Side-Chain Variants of a Minibinder Against a Dirigent Protein

A leucine on a strand of the target, a dirigent protein from a flowering plant, lay within reach of two helices of a 67-residue minibinder. Around it, loops presented a mixture of nonpolar and charged side chains. All structures and binding effects described here were computed, and would need experiments to confirm them.

Target sequence: MSTKPFLIIALLTISCFSSPAESKSREPCKEFVLYYHDILFNGTDQANATSAAVTNDSSLAPNTHFGRMIVFDDPVTKDSHLLSEPAARAQGFYFYNKKDVVNAWFAFTLVFNSTQHKGTLNIMGADIIVEKTRDFSVVGGTGDFFMARGICTVTTDVLQGDYYFRLKMDIKLYECY

Starting binder sequence: QGISWQYAVAMAKVSLTNAEDKTKEELLAQIAQNRGRVDSLRAAGDHDPEKAAEVLSAIAQIEERAQ

This is the structural model for those sequences.
Amino acid sequence: MSTKPFLIIALLTISCFSSPAESKSREPCKEFVLYYHDILFNGTDQANATSAAVTNDSSLAPNTHFGRMIVFDDPVTKDSHLLSEPAARAQGFYFYNKKDVVNAWFAFTLVFNSTQHKGTLNIMGADIIVEKTRDFSVVGGTGDFFMARGICTVTTDVLQGDYYFRLKMDIKLYECY
Amino acid sequence: QGISWQYAVAMAKVSLTNAEDKTKEELLAQIAQNRGRVDSLRAAGDHDPEKAAEVLSAIAQIEERAQ
């Protein structure tokens, strides 16, 4: 009676070795750059301001403005110039949401109502303001942006004092219908 | 409420992080704005030597790039 060896190495040559892992990048189906302009109400410039603080800083962490919420109705332009014809409006809020550092969180709708685009994009995410770029999620859309999903990469373009800032938004959509 | 030292440090870091993409005129404006925040905090009697040094260090780096 010949006995077979019970364990000789089953060489499953696992040829998992050569898959090019980096070859699967997805291309966006739509990409565009917009500029978000915020003019914070300072108590006196009601005609010009586009945003306002609607809460006070929490006494829990006033040094980081914790709990300060700003509501905005902001012009969004194709170039960096504030006075250019708006391509959209950004309507929503941000608030400071970390106790130990100044850090914000955004949720807003981009409203497009032009001959080129009619519809909305819904965008939210953490604004890690000390980072050069940070990503918000495009979590939906309507009209020309029906069921959109993607990434909004934000860069701080300009800070002018404490009452105006401009964000560059690089929007990449990965679902377009 | 006014600004805080934490806010002034955050704004100085934002300025420095974005400095390489800026013109000299824009860098000089950022220097002036960040100096203004330090001056406002000091004038209000709010003293924090460690955070002041952080802001002033960022300003010096922006000044060097503006050269």

The binder's first helix lay against the target's Val102, Ile129, Val130 and that leucine, Leu159, while its second helix met the stretch from Leu159 to Asp162. Each step was compared with the reference, meaning the best design so far, and mutations were carried forward only when they improved on it.

Step 1. The binder received two mutations, glutamine 1 to arginine and threonine 17 to serine. Terminal Gln1 had grazed the target's Asp57 and Arg68, while Thr17, in the first helix, had hydrogen-bonded to the backbone of target Val130 and rested against Lys132. The net prediction was essentially unaffected binding, and neither mutation was kept. Arg1 found no lasting partner. Ser17 still met Lys132 but lost the hydrogen bond, a loss perhaps offset by a new one from binder Asn18 to the backbone of target Thr156.

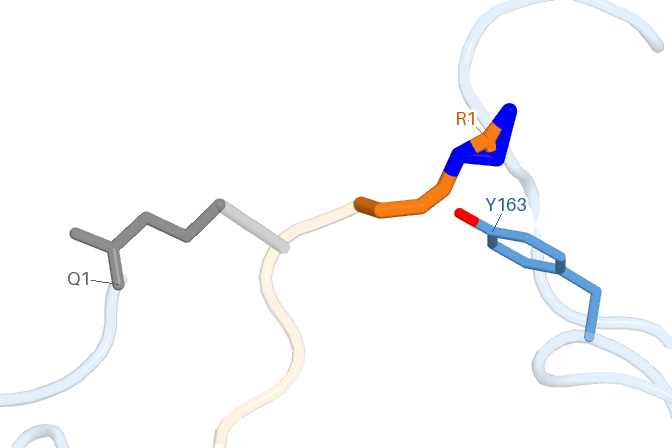
Glutamine 1 to arginine near target Tyr163, with the old binder overlaid on the new pose, the old side chain gray, the new one orange and the target blue. Only one of the repeated predictions is pictured each time, with dashes for its possible hydrogen bonds; some don't hold up in repeat predictions, and the text doesn't count them.

Step 2. Serine 4 to aspartate was paired with asparagine 34 to histidine. Ser4, in the opening loop, had touched target Asn63 and hydrogen-bonded to its backbone; Asn34, in the second helix, had no stable contact. Modeling suggested that the binder lost much of its affinity, so the pair was dropped. No reliable binding pose emerged. A charge beside Asn63 may have been unfavorable, but the effects of the two mutations could not be separated.

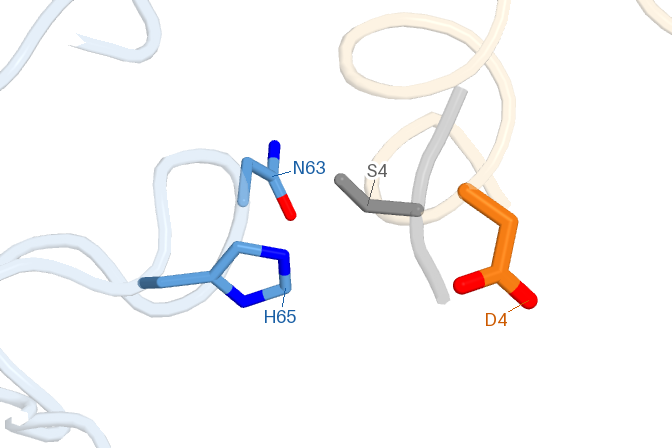
Serine 4 to aspartate, with target Asn63 and His65.

Step 3. Glutamate 20 to aspartate shortened a binder loop residue that had only brushed target Lys132. With this mutation introduced, binding was expected to weaken sharply, and the reference stood. The variant could not be placed on the target with confidence, a result that so slight an original contact did not explain.

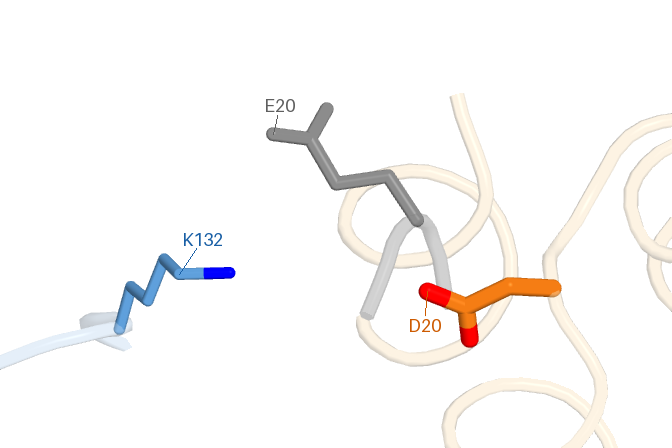
Glutamate 20 to aspartate beside target Lys132, with the variant overlaid on the earlier pose.

Step 4. Valine 14 to tryptophan enlarged a first-helix residue that had nestled among the target's Ile129, Thr156 and Leu159. In this variant the binder's predicted hold was far weaker, and valine was retained. The model gave no dependable pose, probably because an indole ring could not fit a space suited to valine without pushing the helix away.

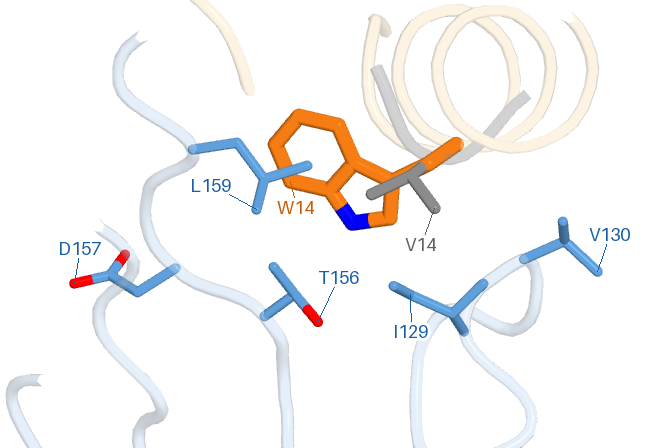
Valine 14 to tryptophan, with target Ile129, Val130, Thr156, Asp157 and Leu159.

Step 5. Alanine 10 to aspartate placed a charge where a methyl group of the first helix had rested on target Val102. So altered, the binder was predicted to bind far less readily, and the mutation was discarded. No convincing complex was found. Burying a carboxylate against a nonpolar surface strips away its water without supplying a partner, which was the likely penalty.

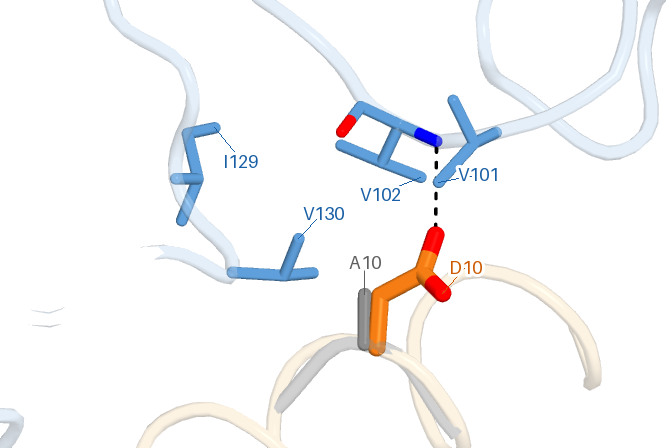
Alanine 10 to aspartate, with target Val101, Val102, Ile129 and Val130.

Step 6. Serine 40 to arginine lengthened a second-helix residue that had made no lasting contact with the target. The computed result was improved binding, and this variant became the reference. Arg40 formed a salt bridge with target Asp162, already a partner of binder Arg37. The long, positive side chain apparently spanned a gap that serine could not.

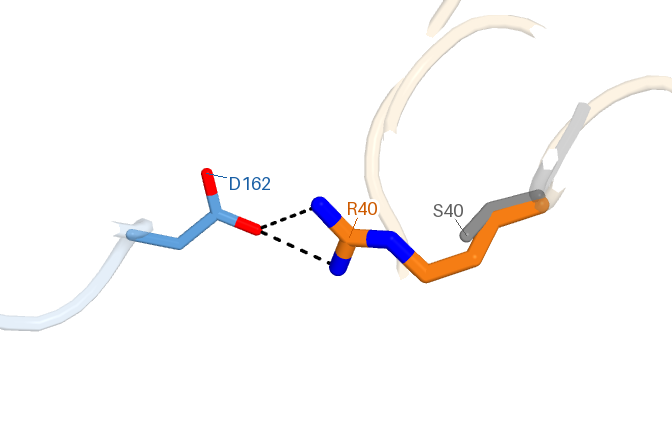
Serine 40 to arginine, with target Asp162.

Step 7. Alanine 10 to tryptophan replaced the small group against target Val102 with a large aromatic one. Modeling indicated a large loss of affinity, and alanine stayed. Trp10 lay against target Val102 and Ile129 and hydrogen-bonded to the Val102 backbone, while binder Met11 reached target Leu159. These added contacts did not account for the loss; the ring may have been too bulky for the helix to seat well.

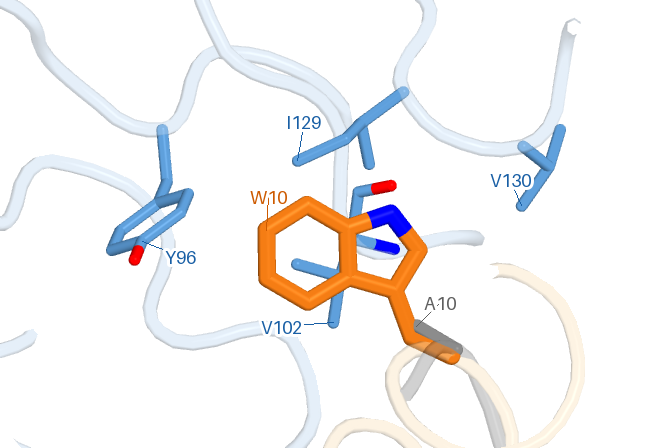
Alanine 10 to tryptophan, with target Tyr96, Val102, Ile129 and Val130.

Step 8. Alanine 10 to aspartate, at the same contact with target Val102, was tried in the binder that now carried Arg40. Once it was introduced, binding was expected to weaken greatly, and the reference was unchanged. Again no trustworthy pose appeared. Together with steps 5 and 7, this suggested that the position needed a side chain both small and uncharged.

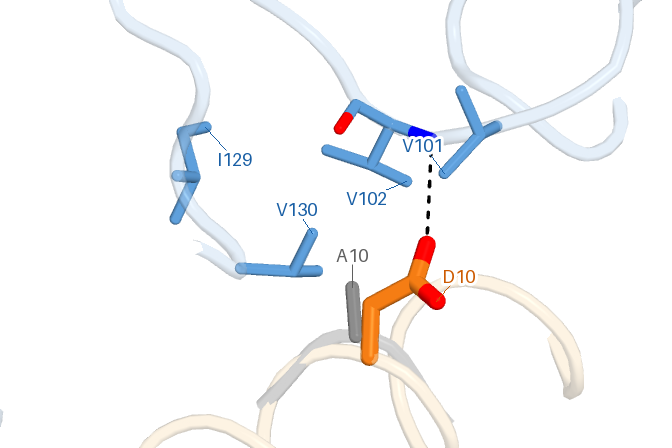
Alanine 10 to aspartate, shown among target Val101, Val102, Ile129 and Val130.

Step 9. Tyrosine 7 to arginine removed a first-helix ring that had leaned on target His65. The variant's modeled hold was much weaker, and it was set aside. Arg7 still touched His65 and hydrogen-bonded to target Tyr96; binder Met11 met target Leu159, and binder Asn18 bonded to the backbone of target Thr156. A flexible, charged chain was presumably a poor substitute for aromatic packing, despite these additions.

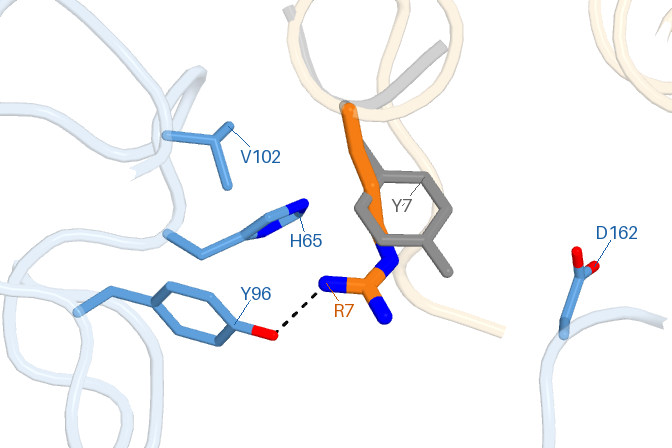
Tyrosine 7 to arginine, with target His65, Tyr96, Val102 and Asp162.

Step 10. Glutamine 6 to arginine was combined with aspartate 21 to threonine. Gln6, in the first helix, had touched target Asn63 and Thr64 and bonded to the Asp100 backbone, while loop residue Asp21 had formed a salt bridge with target Lys132. Carrying both, the binder was predicted to bind less readily, and neither was kept. Arg6 preserved the glutamine's contacts, but Thr21 had no steady partner. Elsewhere, binder Tyr7 gained contact with target Val102 and binder Asn18 with the Thr156 backbone, while Thr17 lost its bond to target Val130. The missing salt bridge was a plausible cause, though not an isolated one.

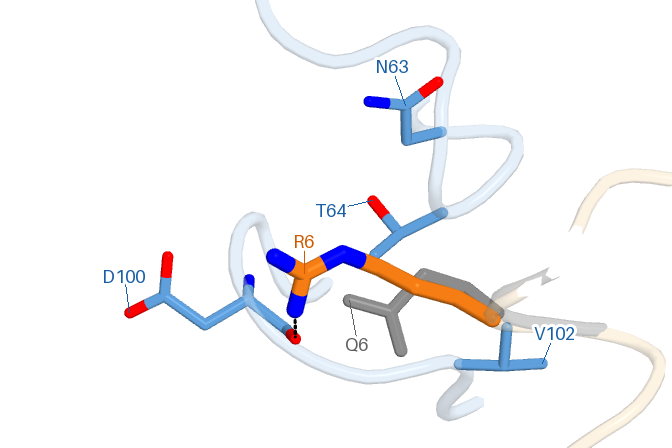
Glutamine 6 to arginine, with target Asn63, Thr64, Asp100 and Val102.

Step 11. Lysine 22 to methionine neutralized a binder loop residue that had hydrogen-bonded to the backbone of target Asp157. On balance, predicted binding was about the same, so lysine remained. Met22 made no lasting contact, and binder Ser4 lost a hydrogen bond to target His65. A new bond from binder Gln30 to the backbone of target Leu159 may have compensated.

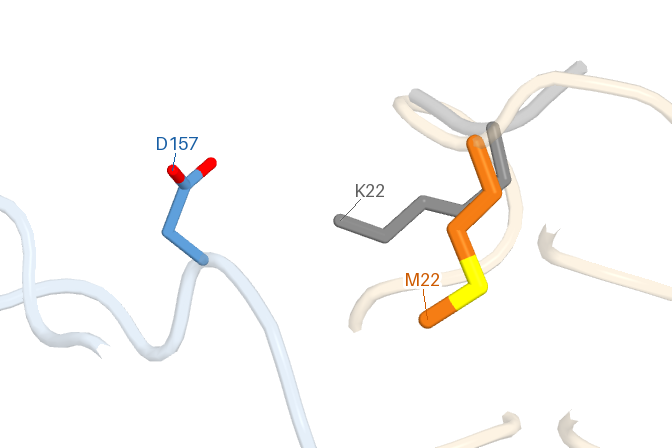
Lysine 22 to methionine, with target Asp157.

Step 12. Arginine 40 to alanine cut back the side chain that had paired with target Asp162. Modeling suggested that the binder lost affinity, and arginine was retained. Ala40 had no stable contact, and binder Gln6 lost its bond to target Asp100, although binder Gln33 settled against target Gly161. This supported the inference from step 6 that the salt bridge contributed.

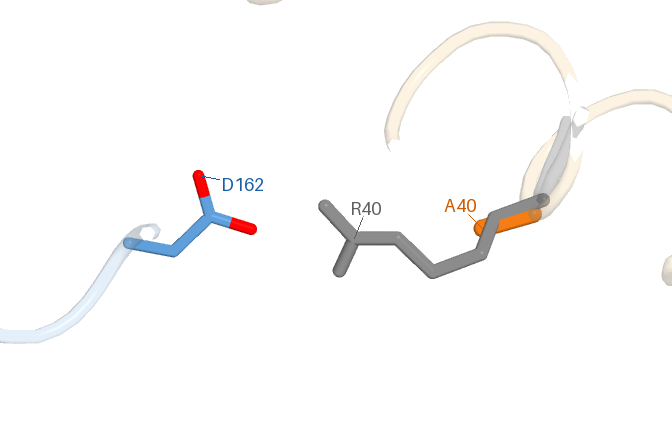
Arginine 40 to alanine, with target Asp162.

Step 13. Threonine 17 to valine and asparagine 18 to lysine altered neighbors in the first helix. Thr17 had bonded to the backbone of target Val130 and touched Lys132, whereas Asn18 had only skimmed target Lys132, Thr155 and Thr156. With both introduced, binding was expected to weaken markedly, and the pair was rejected. Val17 kept the Lys132 contact but lacked a hydroxyl for the bond, and Lys18 lay along both target threonines. Either the lost hydroxyl or a positive charge near Lys132 could have contributed.

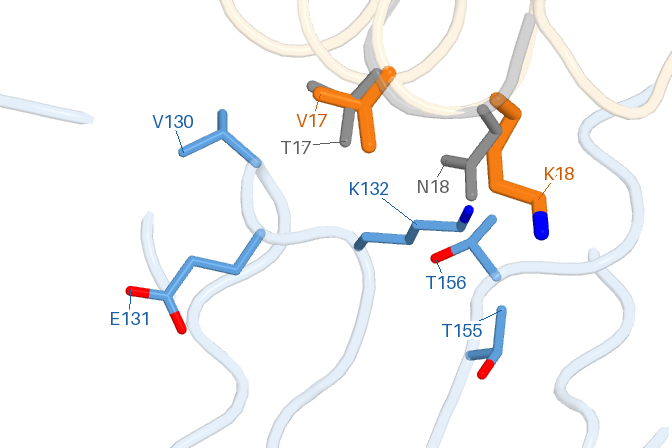
Threonine 17 to valine and asparagine 18 to lysine, with target Val130, Glu131, Lys132, Thr155 and Thr156.

Step 14. Asparagine 18 to methionine changed only the residue that had skimmed target Lys132, Thr155 and Thr156. In this variant the binder's predicted hold was stronger, and it became the reference. Met18 stretched along the target strand from Thr156 through Leu159. Its flexible, nonpolar chain probably covered that surface well enough to outweigh the accompanying loss of the bond between binder Thr17 and target Val130.

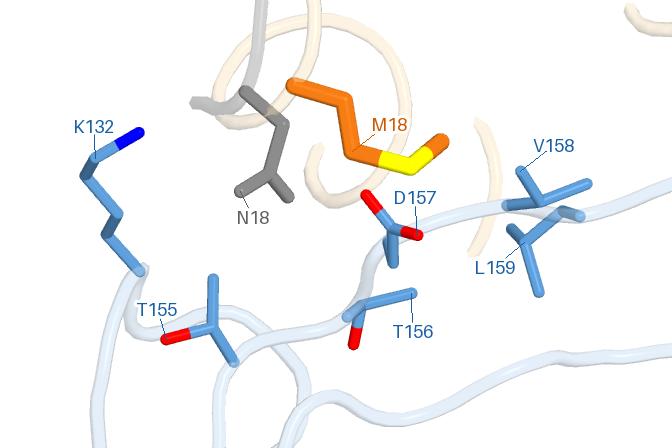
Asparagine 18 to methionine, with target Lys132 and Thr155 through Leu159.

Step 15. Glutamate 20 to aspartate was joined by alanine 58 to leucine. In this reference Glu20 had formed a salt bridge with target Lys132, while Ala58, in the third helix, had no steady target contact. The binder was now predicted to bind more readily, and both mutations entered the reference. Neither new residue engaged the target, but binder Met11 met target Leu159 and binder Gln30 bonded to its backbone, while Met18 withdrew from target Asp157. Leu58 may have adjusted how the helices packed together. It was never tested alone, however, and the background had changed since step 3, so neither mutation could be credited separately.

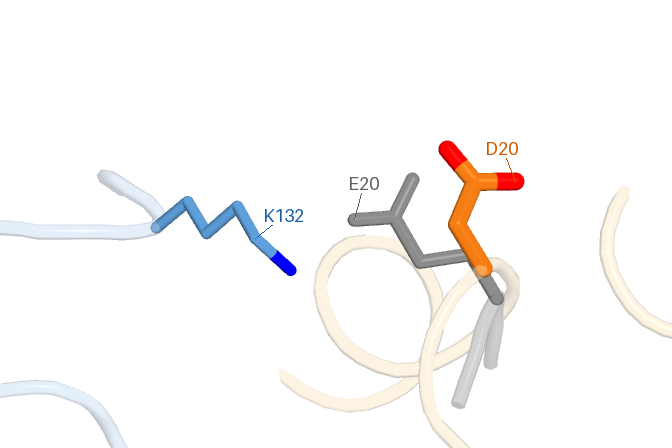
Glutamate 20 to aspartate, with target Lys132.

Step 16. Glutamine 30 to arginine altered the second-helix residue that had bonded to the backbone of target Leu159. The computed outcome was much poorer binding, and glutamine was kept. Arg30 maintained the hydrogen bond, but binder Met11 and Met18 both lost contact with Leu159. The larger, charged group seemingly disturbed the nonpolar packing around that leucine.

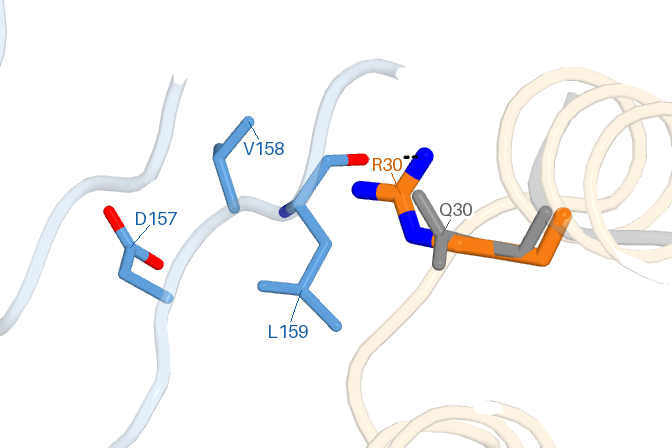
Glutamine 30 to arginine, with target Asp157, Val158 and Leu159.

Step 17. Aspartate 21 to leucine replaced the binder loop's salt-bridge partner for target Lys132. Modeling pointed to a loss of affinity, and the reference stood. Leu21 found no stable contact, and a backbone hydrogen bond between binder Thr17 and Lys132 disappeared, although Met18 regained target Asp157. In agreement with step 10, a negative charge appeared to be useful here.

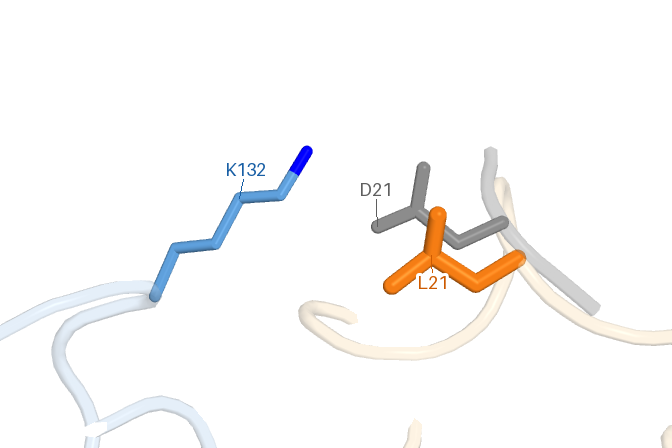
Aspartate 21 to leucine, with target Lys132.

Step 18. Glutamine 1 to histidine changed the binder's first residue, which in this reference had rested on target Arg68. With histidine introduced, binding was expected to stay about the same, and the mutation was not adopted. His1 made no persistent contact, suggesting, as in step 1, that this terminal position contributed little.

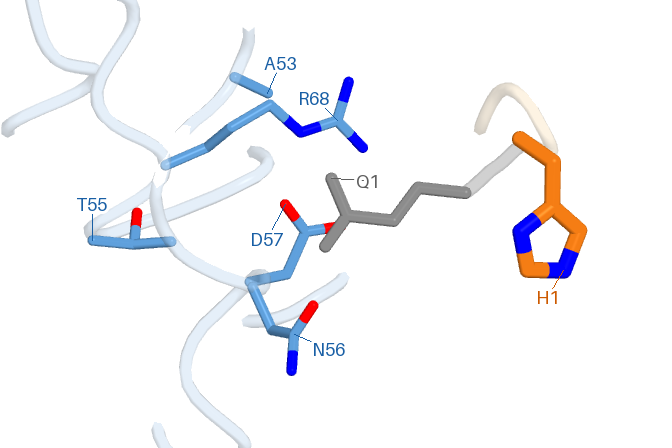
Glutamine 1 to histidine, with target Ala53, Thr55, Asn56, Asp57 and Arg68.

The best design overall came from step 15 and carried serine 40 to arginine, asparagine 18 to methionine, glutamate 20 to aspartate and alanine 58 to leucine. It was predicted to bind far better than the starting design, and its interface was modeled with confidence.

Final binder sequence: QGISWQYAVAMAKVSLTMADDKTKEELLAQIAQNRGRVDRLRAAGDHDPEKAAEVLSLIAQIEERAQ

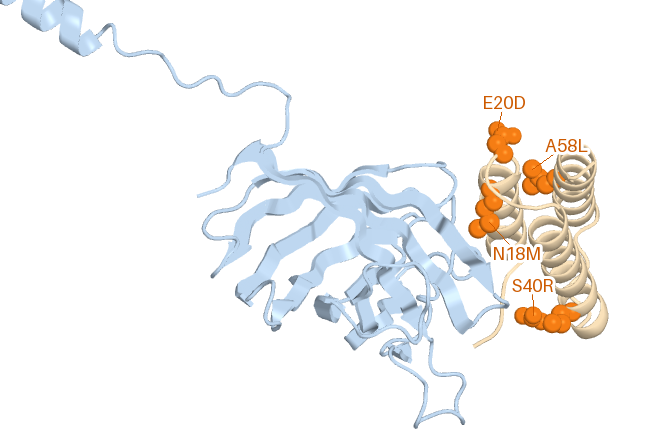
The final complex, with the target pale blue, the binder pale orange and the side chains that differ from the start as orange spheres.

Against this target, the predictions favored a closely fitted nonpolar face on the binder's first helix: small Ala10 against target Val102, compact Val14 among Ile129, Thr156 and Leu159, and flexible Met18 along the target strand, with binder Met11 also meeting Leu159. Aromatic Tyr7 was preferred to arginine against target His65. Around this face, the binder's neutral polar Ser4 and Gln6 met the target's Asn63 loop, and its Gln30 and Gln33 bonded to the target backbone at Leu159 and Gly161. Charges were favored where they had an opposite partner, with binder Asp21 facing target Lys132 and binder Arg40 joining Arg37 at target Asp162. The predictions disfavored bulky rings at binder positions 10 and 14, a carboxylate at 10, arginine at 7 or 30, and removal of the charge at 21 or 40.